Side-chain swaps in a minibinder against a bacterial inorganic diphosphatase

The binder covers a patch of a bacterial inorganic diphosphatase made up of a helix and several neighbouring loops, where leucine, isoleucine and phenylalanine side chains lie among polar and charged ones. All structures and outcomes described here come from a structural model, so they are plausible predictions that no measurement has checked.

Target sequence: MPKVEAVDYLNQKIDIIIDRPLGSKHPKYNFIYLLNYGYVPETISGDDEELDAYLLGVFEPVKNYTGKVITVIKRINDNDDKLIVVPEGVNYNNEQIRALTEFQERFFKSKIIRGIDHD

Starting binder, 85 residues: MNEENMSEKELREESKKLLEQIEKKLDELWKKFGEVDEVKRNRIENYREYLKRFREMHEKAKTLEEARKAYVYLWTLSQIVNSIQ

Here is the predicted structure of the unmutated complex.
């Protein structure tokens, strides 16, 4: 399958599968996910794994979700970019995104890329 | 959540309320599930650890940006904890 770029998903409505539901334990480290975390099925990103996604604004554990990609977290020191997916009609500024993802992202250097479709 | 439009004073006051509300809710959940539901017990124990760290963020916040960050973390934890049935 051809590799995809996370930025190509900006402003698109996509389906994601949640393999780390809100409240689940990280398989290697001693922490619990504060949000639903998953991936876009049938994709190959730059690290040869499925393209990962944070689901913000959903405060119950879910198995999948259909939402809008509003930003990308572009990791600077590896090829492990993350989509930021939200419910339709919901938006977050970059500071809010940093706060909501900091439980995992605090260990990495990254920048936030926002789509061209501004409010 | 409307933290962008809140003053530092408002952020700190709301964070204090959230800290108290989360702690009370976790105690209620512990009484209800702590000895009978291993999965929920483990979640509550971890959420107490998150609350401890977020309290420290709140207490150490010196700037508007730091106070806002602590508030968003506490608000998020509150949403999660209140979702437990």
């Amino acid at each position: 399958m051809p590799k995809v770029e996370a930025v190509d998903y900006l402003n698109q409505k996509i389906d994601i599968i949640i393999d780390r539901p809100l409240g689940s334990k990280h398989p290697k480290y001693n922490f619990i996910y504060l949000l639903n975390y998953g991936y876009v099925p049938e994709t190959i990103s730059g690290d040869d794994e499925e393209l990962d996604a944070y689901l913000l604004g959903v405060f119950e554990p879910v198995k999948n979700y259909t939402g809008k990609v509003i930003t990308v977290i572009k990791r600077i020191n590896d090829n492990d970019d993350k989509l930021i997916v939200v419910p339709e009609g919901v938006n977050y500024n970059n500071e809010q995104i940093r706060a909501l993802t900091e439980f995992q992202e605090r260990f990495f250097k990254s920048k936030i890329i926002r789509g061209i479709d501004h409010d | 959540m409307n933290e962008e439009n809140m003053s530092e004073k408002e952020l700190r006051e709301e964070s204090k309320k959230l800290l108290e509300q989360i702690e009370k809710k976790l105690d209620e959940l512990w009484k209800k599930f702590g000895e009978v539901d291993e999965v929920k017990r483990n979640r509550i124990e971890n959420y107490r650890e998150y609350l401890k760290r977020f309290r420290e963020m709140h207490e150490k916040a010196k700037t508007l940006e730091e106070a806002r960050k602590a508030y968003v973390y506490l608000w998020t934890l509150s949403q999660i904890v209140n979702s437990i049935q």

At the start, Asn46, Tyr50 and Phe54 of binder helix 2 cover the target loop bearing Ile32 and Leu34. Binder helix 3 runs across Ala99, Leu100 and Glu102 of the target helix and reaches target Phe59 in a loop. The binder's N-terminal loop meets target Asn93 and Gln96. This design is the first running best, and every swap is made in the binder.

Mutant 1. In silico, the affinity of the Phe54 to Tyr mutant declines relative to the running best. Phe54, in helix 2, rests against target Leu34, whereas the mutant cannot be placed on the target with confidence. Tyrosine adds only a hydroxyl, which may be costly to accommodate beside a nonpolar side chain. Phe54 stays.

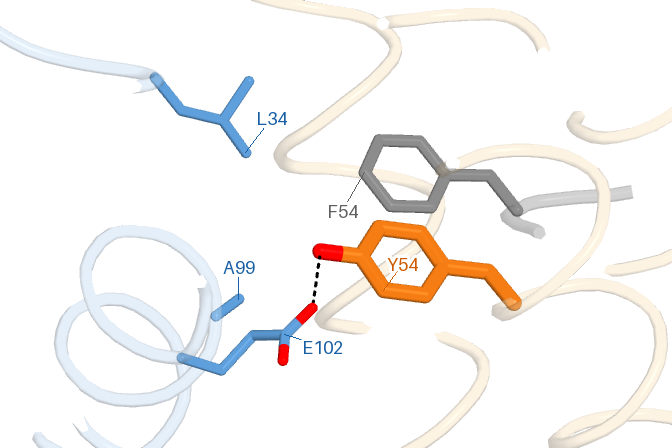
Phe54 to Tyr, with the old side chain in gray, the new one in orange, and target Leu34, Ala99 and Glu102 in blue. In every panel, a dashed line is a polar contact in that particular model; the text follows the consensus of the predictions, so the two can differ.

Mutant 2. The binder with Gln79 to Ile is predicted to underperform the running best. Gln79, in helix 3, lies against target Phe59, and no reliable binding mode emerges after the swap. Although isoleucine looks a natural partner for an aromatic ring, it is branched near the backbone and lacks a polar tip, and either difference could matter. The swap is dropped.

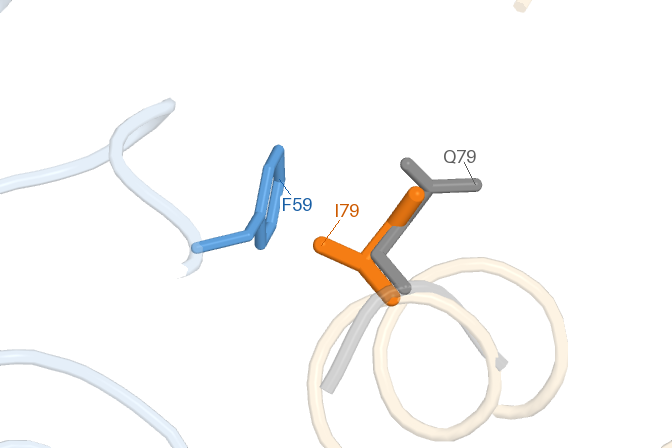
Gln79 to Ile beside target Phe59, with the mutant laid onto the earlier design's pose.

Mutant 3. Introducing Glu3 to Leu and Gln79 to Tyr greatly lowers the binder's predicted affinity. Glu3, in the N-terminal loop, touches target Gln96 and hydrogen-bonds to it, which a leucine side chain cannot do. Tyrosine brings a bulky ring to the contact with target Phe59. The modelled complex is too uncertain to show which change matters, and neither is kept.

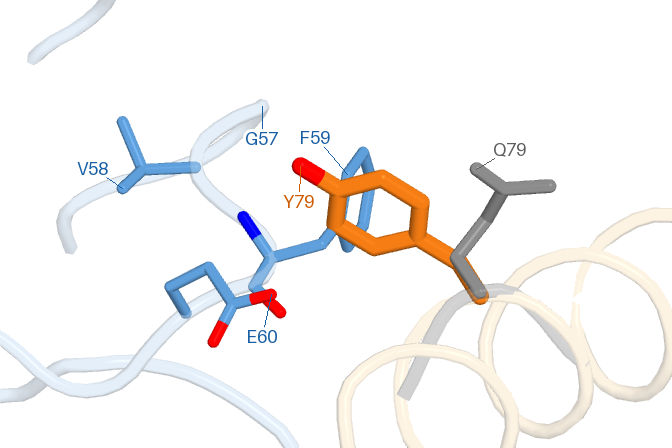
Gln79 to Tyr, overlaid on the earlier design's pose, with target Gly57, Val58, Phe59 and Glu60.

Mutant 4. The Gln79 to Leu mutant is expected to bind far more loosely than the running best. It has no dependable pose in which to inspect the contact with target Phe59. Leucine suits helices well, so isoleucine's branching is unlikely to be the whole explanation for mutant 2. The shared loss of glutamine's polar end is a more plausible cause, and Gln79 remains.

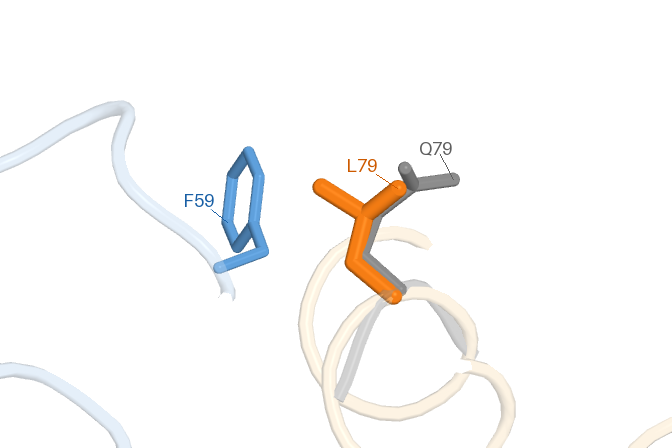
Gln79 to Leu next to target Phe59, superposed on the earlier design's pose.

Mutant 5. Carrying Tyr50 to Arg and Tyr73 to Lys, the binder is severely impaired in predicted binding. Tyr50, in helix 2, covers target Ile32 and Leu34 and hydrogen-bonds to the backbone of the former. Tyr73, in helix 3, lies on target Ala99 and Glu102, with hydrogen bonds to the alanine's backbone and to the glutamate. Flexible cations probably replace these rings poorly, but the mutant's position is unresolved and the two effects cannot be separated. Both swaps are discarded.

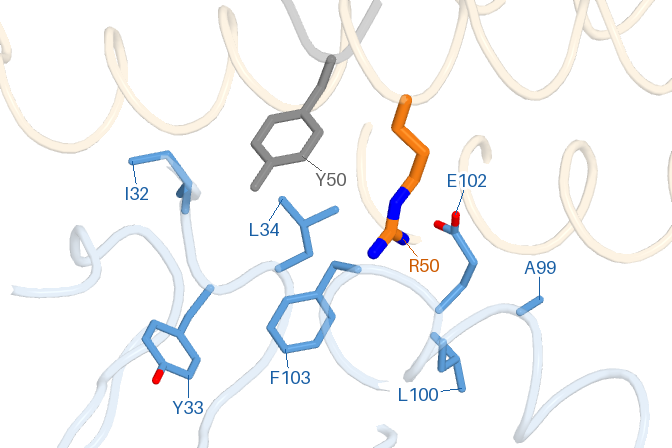
Tyr50 to Arg among target residues including Ile32, Leu34, Ala99 and Glu102.

Mutant 6. With Lys69 to Asn, computed affinity falls far below that of the running best. Lys69, in helix 3, leans on target Glu102 and forms a salt bridge with it. Asparagine is shorter and neutral, and the mutant finds no well-defined seat on the target. Lost reach and charge beside an acidic stretch of the target helix are the likely reasons. Lys69 is retained.

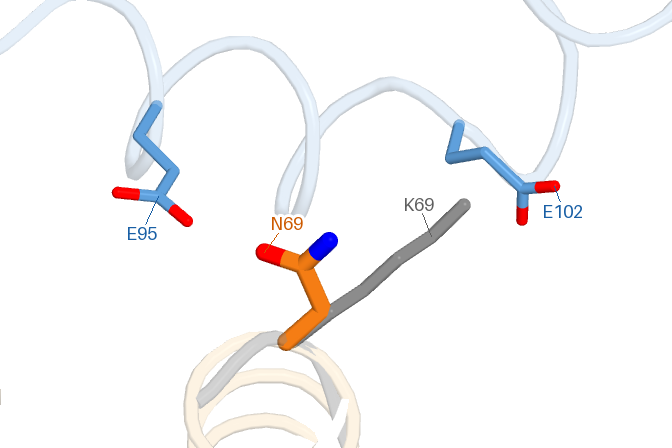
Lys69 to Asn, laid onto the earlier design's pose, with target Glu95 and Glu102.

Mutant 7. The binder with Met1 to Leu and Glu4 to Arg is predicted to bind less well than the running best. In the N-terminal loop, Met1 sits against target Gln96, and binder Glu4 hydrogen-bonds to target Asn93. The swaps reshape one side chain and reverse the charge of the other. Either could disturb the loop's contacts, though no trustworthy pose is available to confirm this. Neither is carried forward.

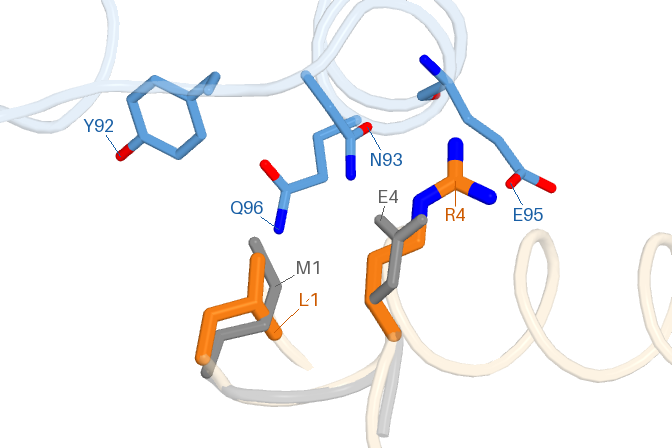
Met1 to Leu and Glu4 to Arg, overlaid on the earlier design's pose, near target Tyr92, Asn93, Glu95 and Gln96.

Mutant 8. Introducing Glu3 to Ile, Arg53 to Asp and Thr76 to Leu raises predicted affinity. Position 3 gives up its bond to target Gln96 and lies against target Glu95. In helix 2, Asp53 makes no steady contact but removes a positive charge from near target Arg106. In helix 3, Leu76 keeps threonine's contact with target Leu100 and also reaches target Leu34. The binder shifts, so that its Met1 gains a backbone hydrogen bond to target Gln96 and touches target Leu100, its Glu4 meets target Glu95, and its Tyr73 stops packing against target Ala99 and Glu102. Reduced repulsion and new nonpolar contact may both help, but no single swap can be credited. This mutant becomes the running best.

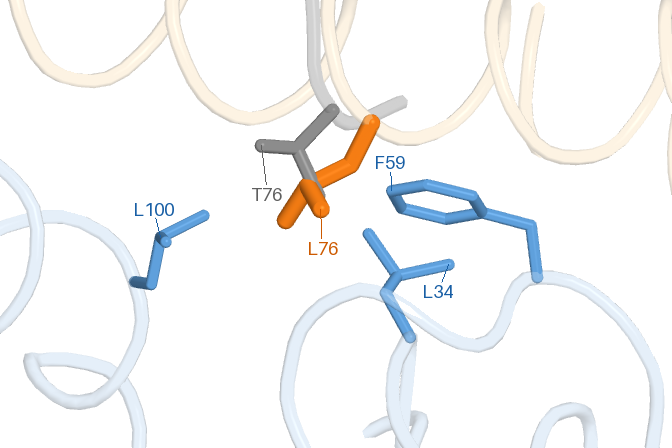
Thr76 to Leu with target Leu34, Phe59 and Leu100.

Mutant 9. The Tyr50 to Gln mutant is expected to bind more tightly than the running best. In the shifted pose, Tyr50 hydrogen-bonds to the backbone of target Gly23 and covers target Ile32 and Leu34. Gln50 only grazes that isoleucine, so the contacts do not explain the gain. A smaller, neutral side chain may simply fit more easily here. Gln50 joins the running best.

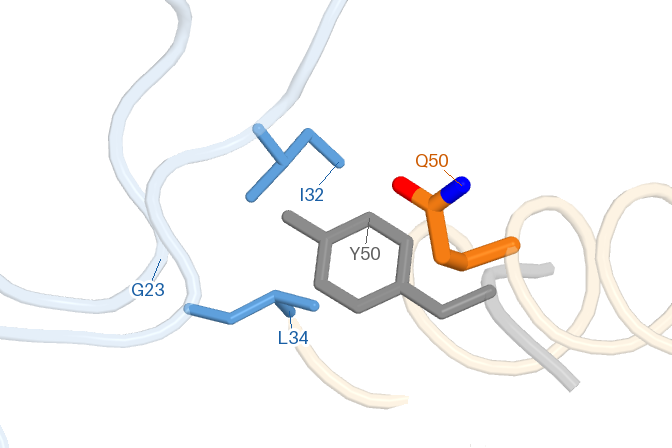
Tyr50 to Gln beside target Gly23, Ile32 and Leu34.

Mutant 10. Carrying Gln79 to Arg, the binder is essentially unchanged in predicted binding. Arginine lies against target Phe59 as glutamine does. Both offer a flexible stem to the ring and end in a polar group, which may be what isoleucine and leucine lack in the starting design. The running best keeps Gln79.

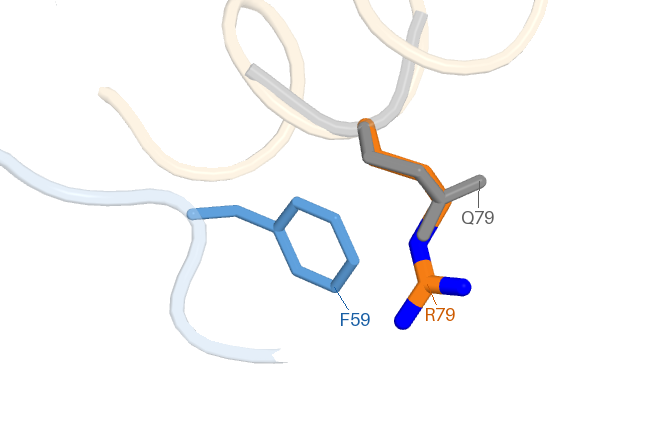
Gln79 to Arg next to target Phe59.

Mutant 11. In silico, the mutant with Asp53 to Arg and Leu76 to Thr improves on the affinity of the running best. Both swaps restore starting residues. Position 53 has no steady contact before or after, while Thr76 keeps target Leu100 and loses target Leu34. The binder moves again: its Tyr73 regains target Ala99, its Met1 leaves target Leu100, and its Glu4 and Lys69 are no longer near the like charges of target Glu95 and Arg106, respectively. The gain may come from this repositioning, which suggests that a residue's value depends on the rest of the design. Both reversions are kept, alongside Ile3 and Gln50.

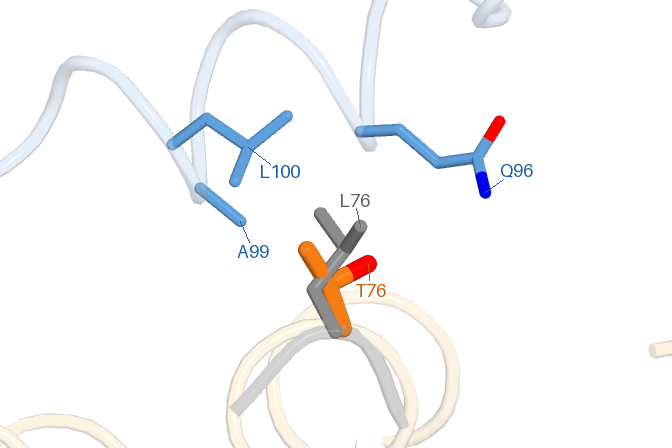
Leu76 to Thr with target Gln96, Ala99 and Leu100, the old binder laid onto the new pose.

Mutant 12. The binder with Thr76 to Tyr and Ile80 to Phe is predicted to fall far short of the running best. Thr76 and Ile80, a turn apart in helix 3, contact target Leu100 and Phe59, respectively. With both enlarged, no convincing complex emerges. The rings may crowd this face of the helix, although either alone could be responsible. Neither is adopted.

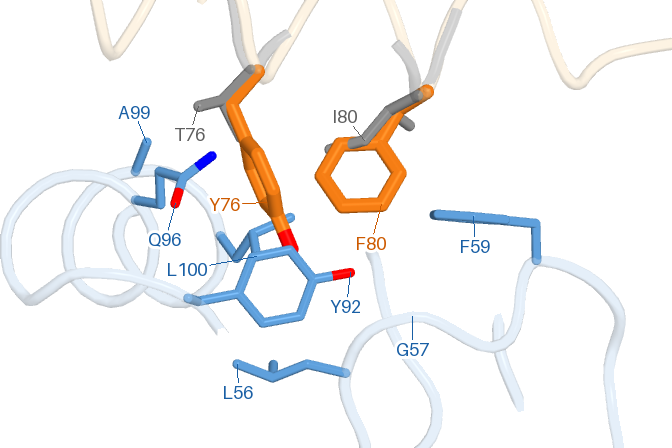
Thr76 to Tyr and Ile80 to Phe, laid onto the earlier design's pose, among target residues including Phe59, Gln96, Ala99 and Leu100.

Mutant 13. Introducing Asn42 to Leu, Arg43 to Tyr and Phe54 to Ile into helix 2 sharply lowers predicted affinity. Leu42 brushes target Lys25 and Ile32, where asparagine has no steady partner. Arg43 only skims target Leu22, whereas tyrosine settles against both it and target Gly23. Position 54 has no lasting contact in either design. The added contacts do not account for the loss, and all three swaps are dropped.

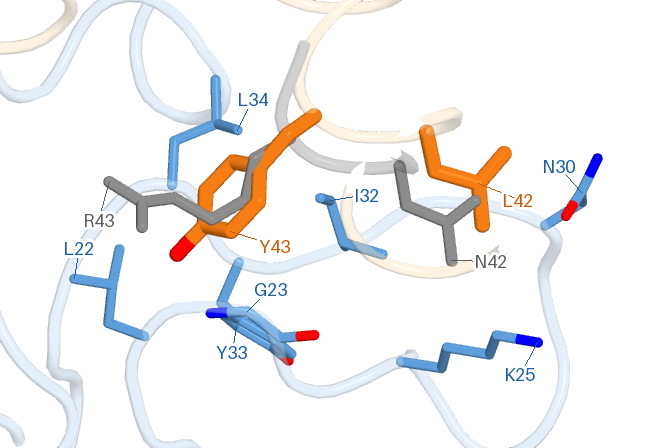
Arg43 to Tyr and Asn42 to Leu, with target residues including Leu22, Gly23, Lys25 and Ile32.

Mutant 14. The Ile80 to Pro mutant is expected to be a tighter binder than the running best. Pro80 keeps isoleucine's contact with target Phe59 and adds target Leu100, while binder Thr76 gains target Gln96. Proline usually disrupts helices, but near the end of helix 3 that cost may be small, and its compact ring may let the helix sit closer. This mutant becomes the running best.

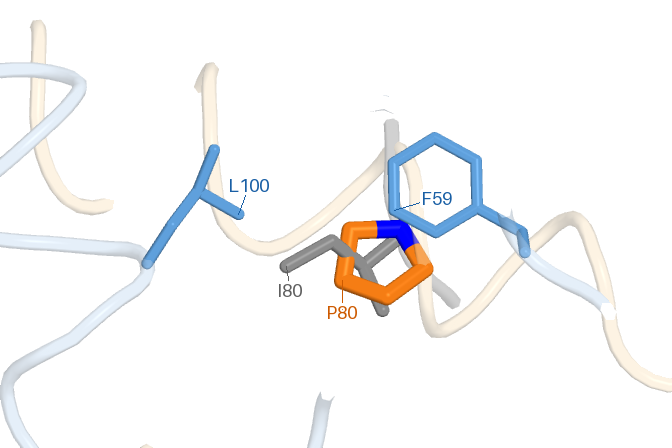
Ile80 to Pro with target Phe59 and Leu100.

Mutant 15. Carrying Asn46 to His, Arg53 to Leu and Phe54 to Leu, the binder is heavily impaired in predicted binding. In the running best, Asn46 of helix 2 rests on target Ile32 and Leu34. Binder Arg53 now forms a salt bridge with target Glu102 while lying against the like-charged target Arg106, and binder Phe54 touches the same glutamate. Leucine cannot keep that bridge, and the other swaps may spoil the fit. The mutant cannot be reliably positioned, so the cause stays open, and none of the swaps is kept.

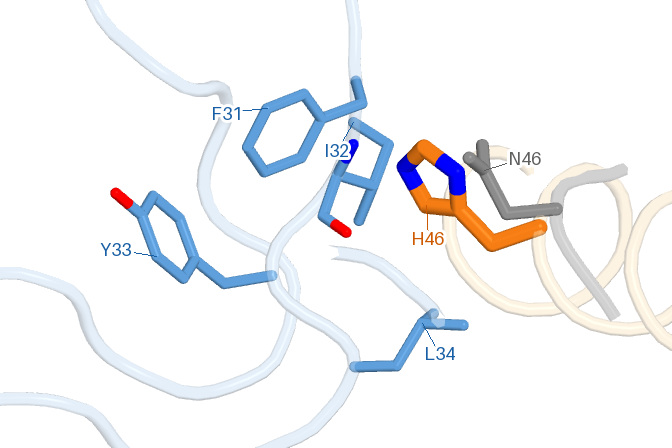
Asn46 to His, superposed on the earlier design's pose, with target Phe31, Ile32, Tyr33 and Leu34.

Mutant 16. With Lys69 to Arg, computed affinity is on par with the running best. Lys69 now lies along target Glu95, and arginine keeps that contact while adding a salt bridge to it. The bridge brings no evident benefit, suggesting that either long, positive side chain serves here. Lys69 stays.

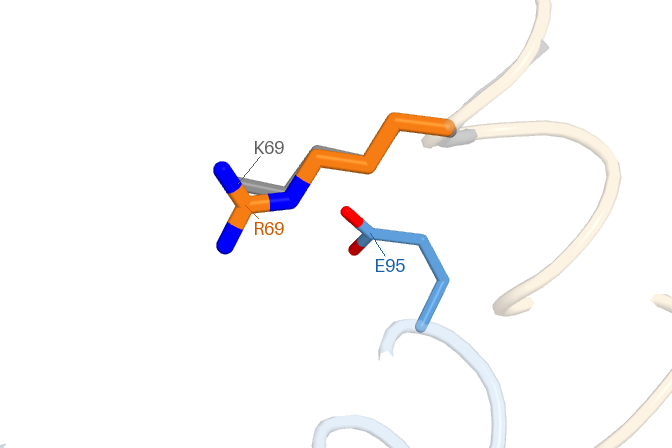
Lys69 to Arg beside target Glu95.

The best design overall is mutant 14, which differs from the start by Glu3 to Ile, Tyr50 to Gln and Ile80 to Pro. It is predicted to bind far better than the start, and its interface is modelled with confidence.

Final binder: MNIENMSEKELREESKKLLEQIEKKLDELWKKFGEVDEVKRNRIENYREQLKRFREMHEKAKTLEEARKAYVYLWTLSQPVNSIQ

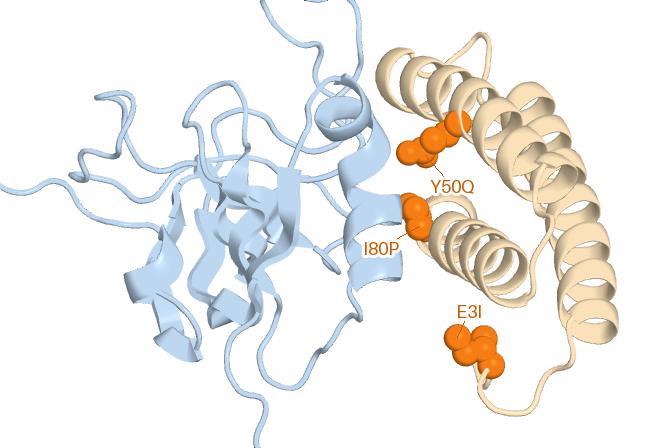
The whole final complex, with the target in pale blue, the binder in pale orange and the side chains that differ from the start as orange spheres.

The predictions favor a binder whose helix 3 lays compact side chains on the target helix and the nearby loop. Binder Val72, Thr76 and Pro80 together cover target Glu95, Gln96, Ala99, Leu100 and Phe59, while binder Tyr73 spreads over target Glu95, Arg98 and Ala99. Binder position 69 suits a long cation, lysine or arginine, near the target's glutamates. Position 79 suits a flexible, polar-tipped residue, glutamine or arginine, against target Phe59.

On helix 2, the favored arrangement places Arg43 on target Leu22 and Gly23, and binder Asn42, Asn46 and Tyr47 over target Ile32 and Leu34. Target Glu102 receives a hydrogen bond from binder Gln50, a salt bridge from Arg53 and packing from Phe54. In the binder's N-terminal loop, Met1 holds target Gln96, while the contribution of Ile3 is never isolated.

The predictions disfavor aliphatic residues at binder position 79, a short neutral residue at 69 and tyrosine at 54. Paired aromatic rings at 76 and 80, paired cations at 50 and 73, and the triple swaps within helix 2 also fare poorly, though only the combinations are tested. Added hydrophobic bulk and extra contacts are unreliable guides on this surface, where smaller side chains at 50 and 80 each improve predicted binding.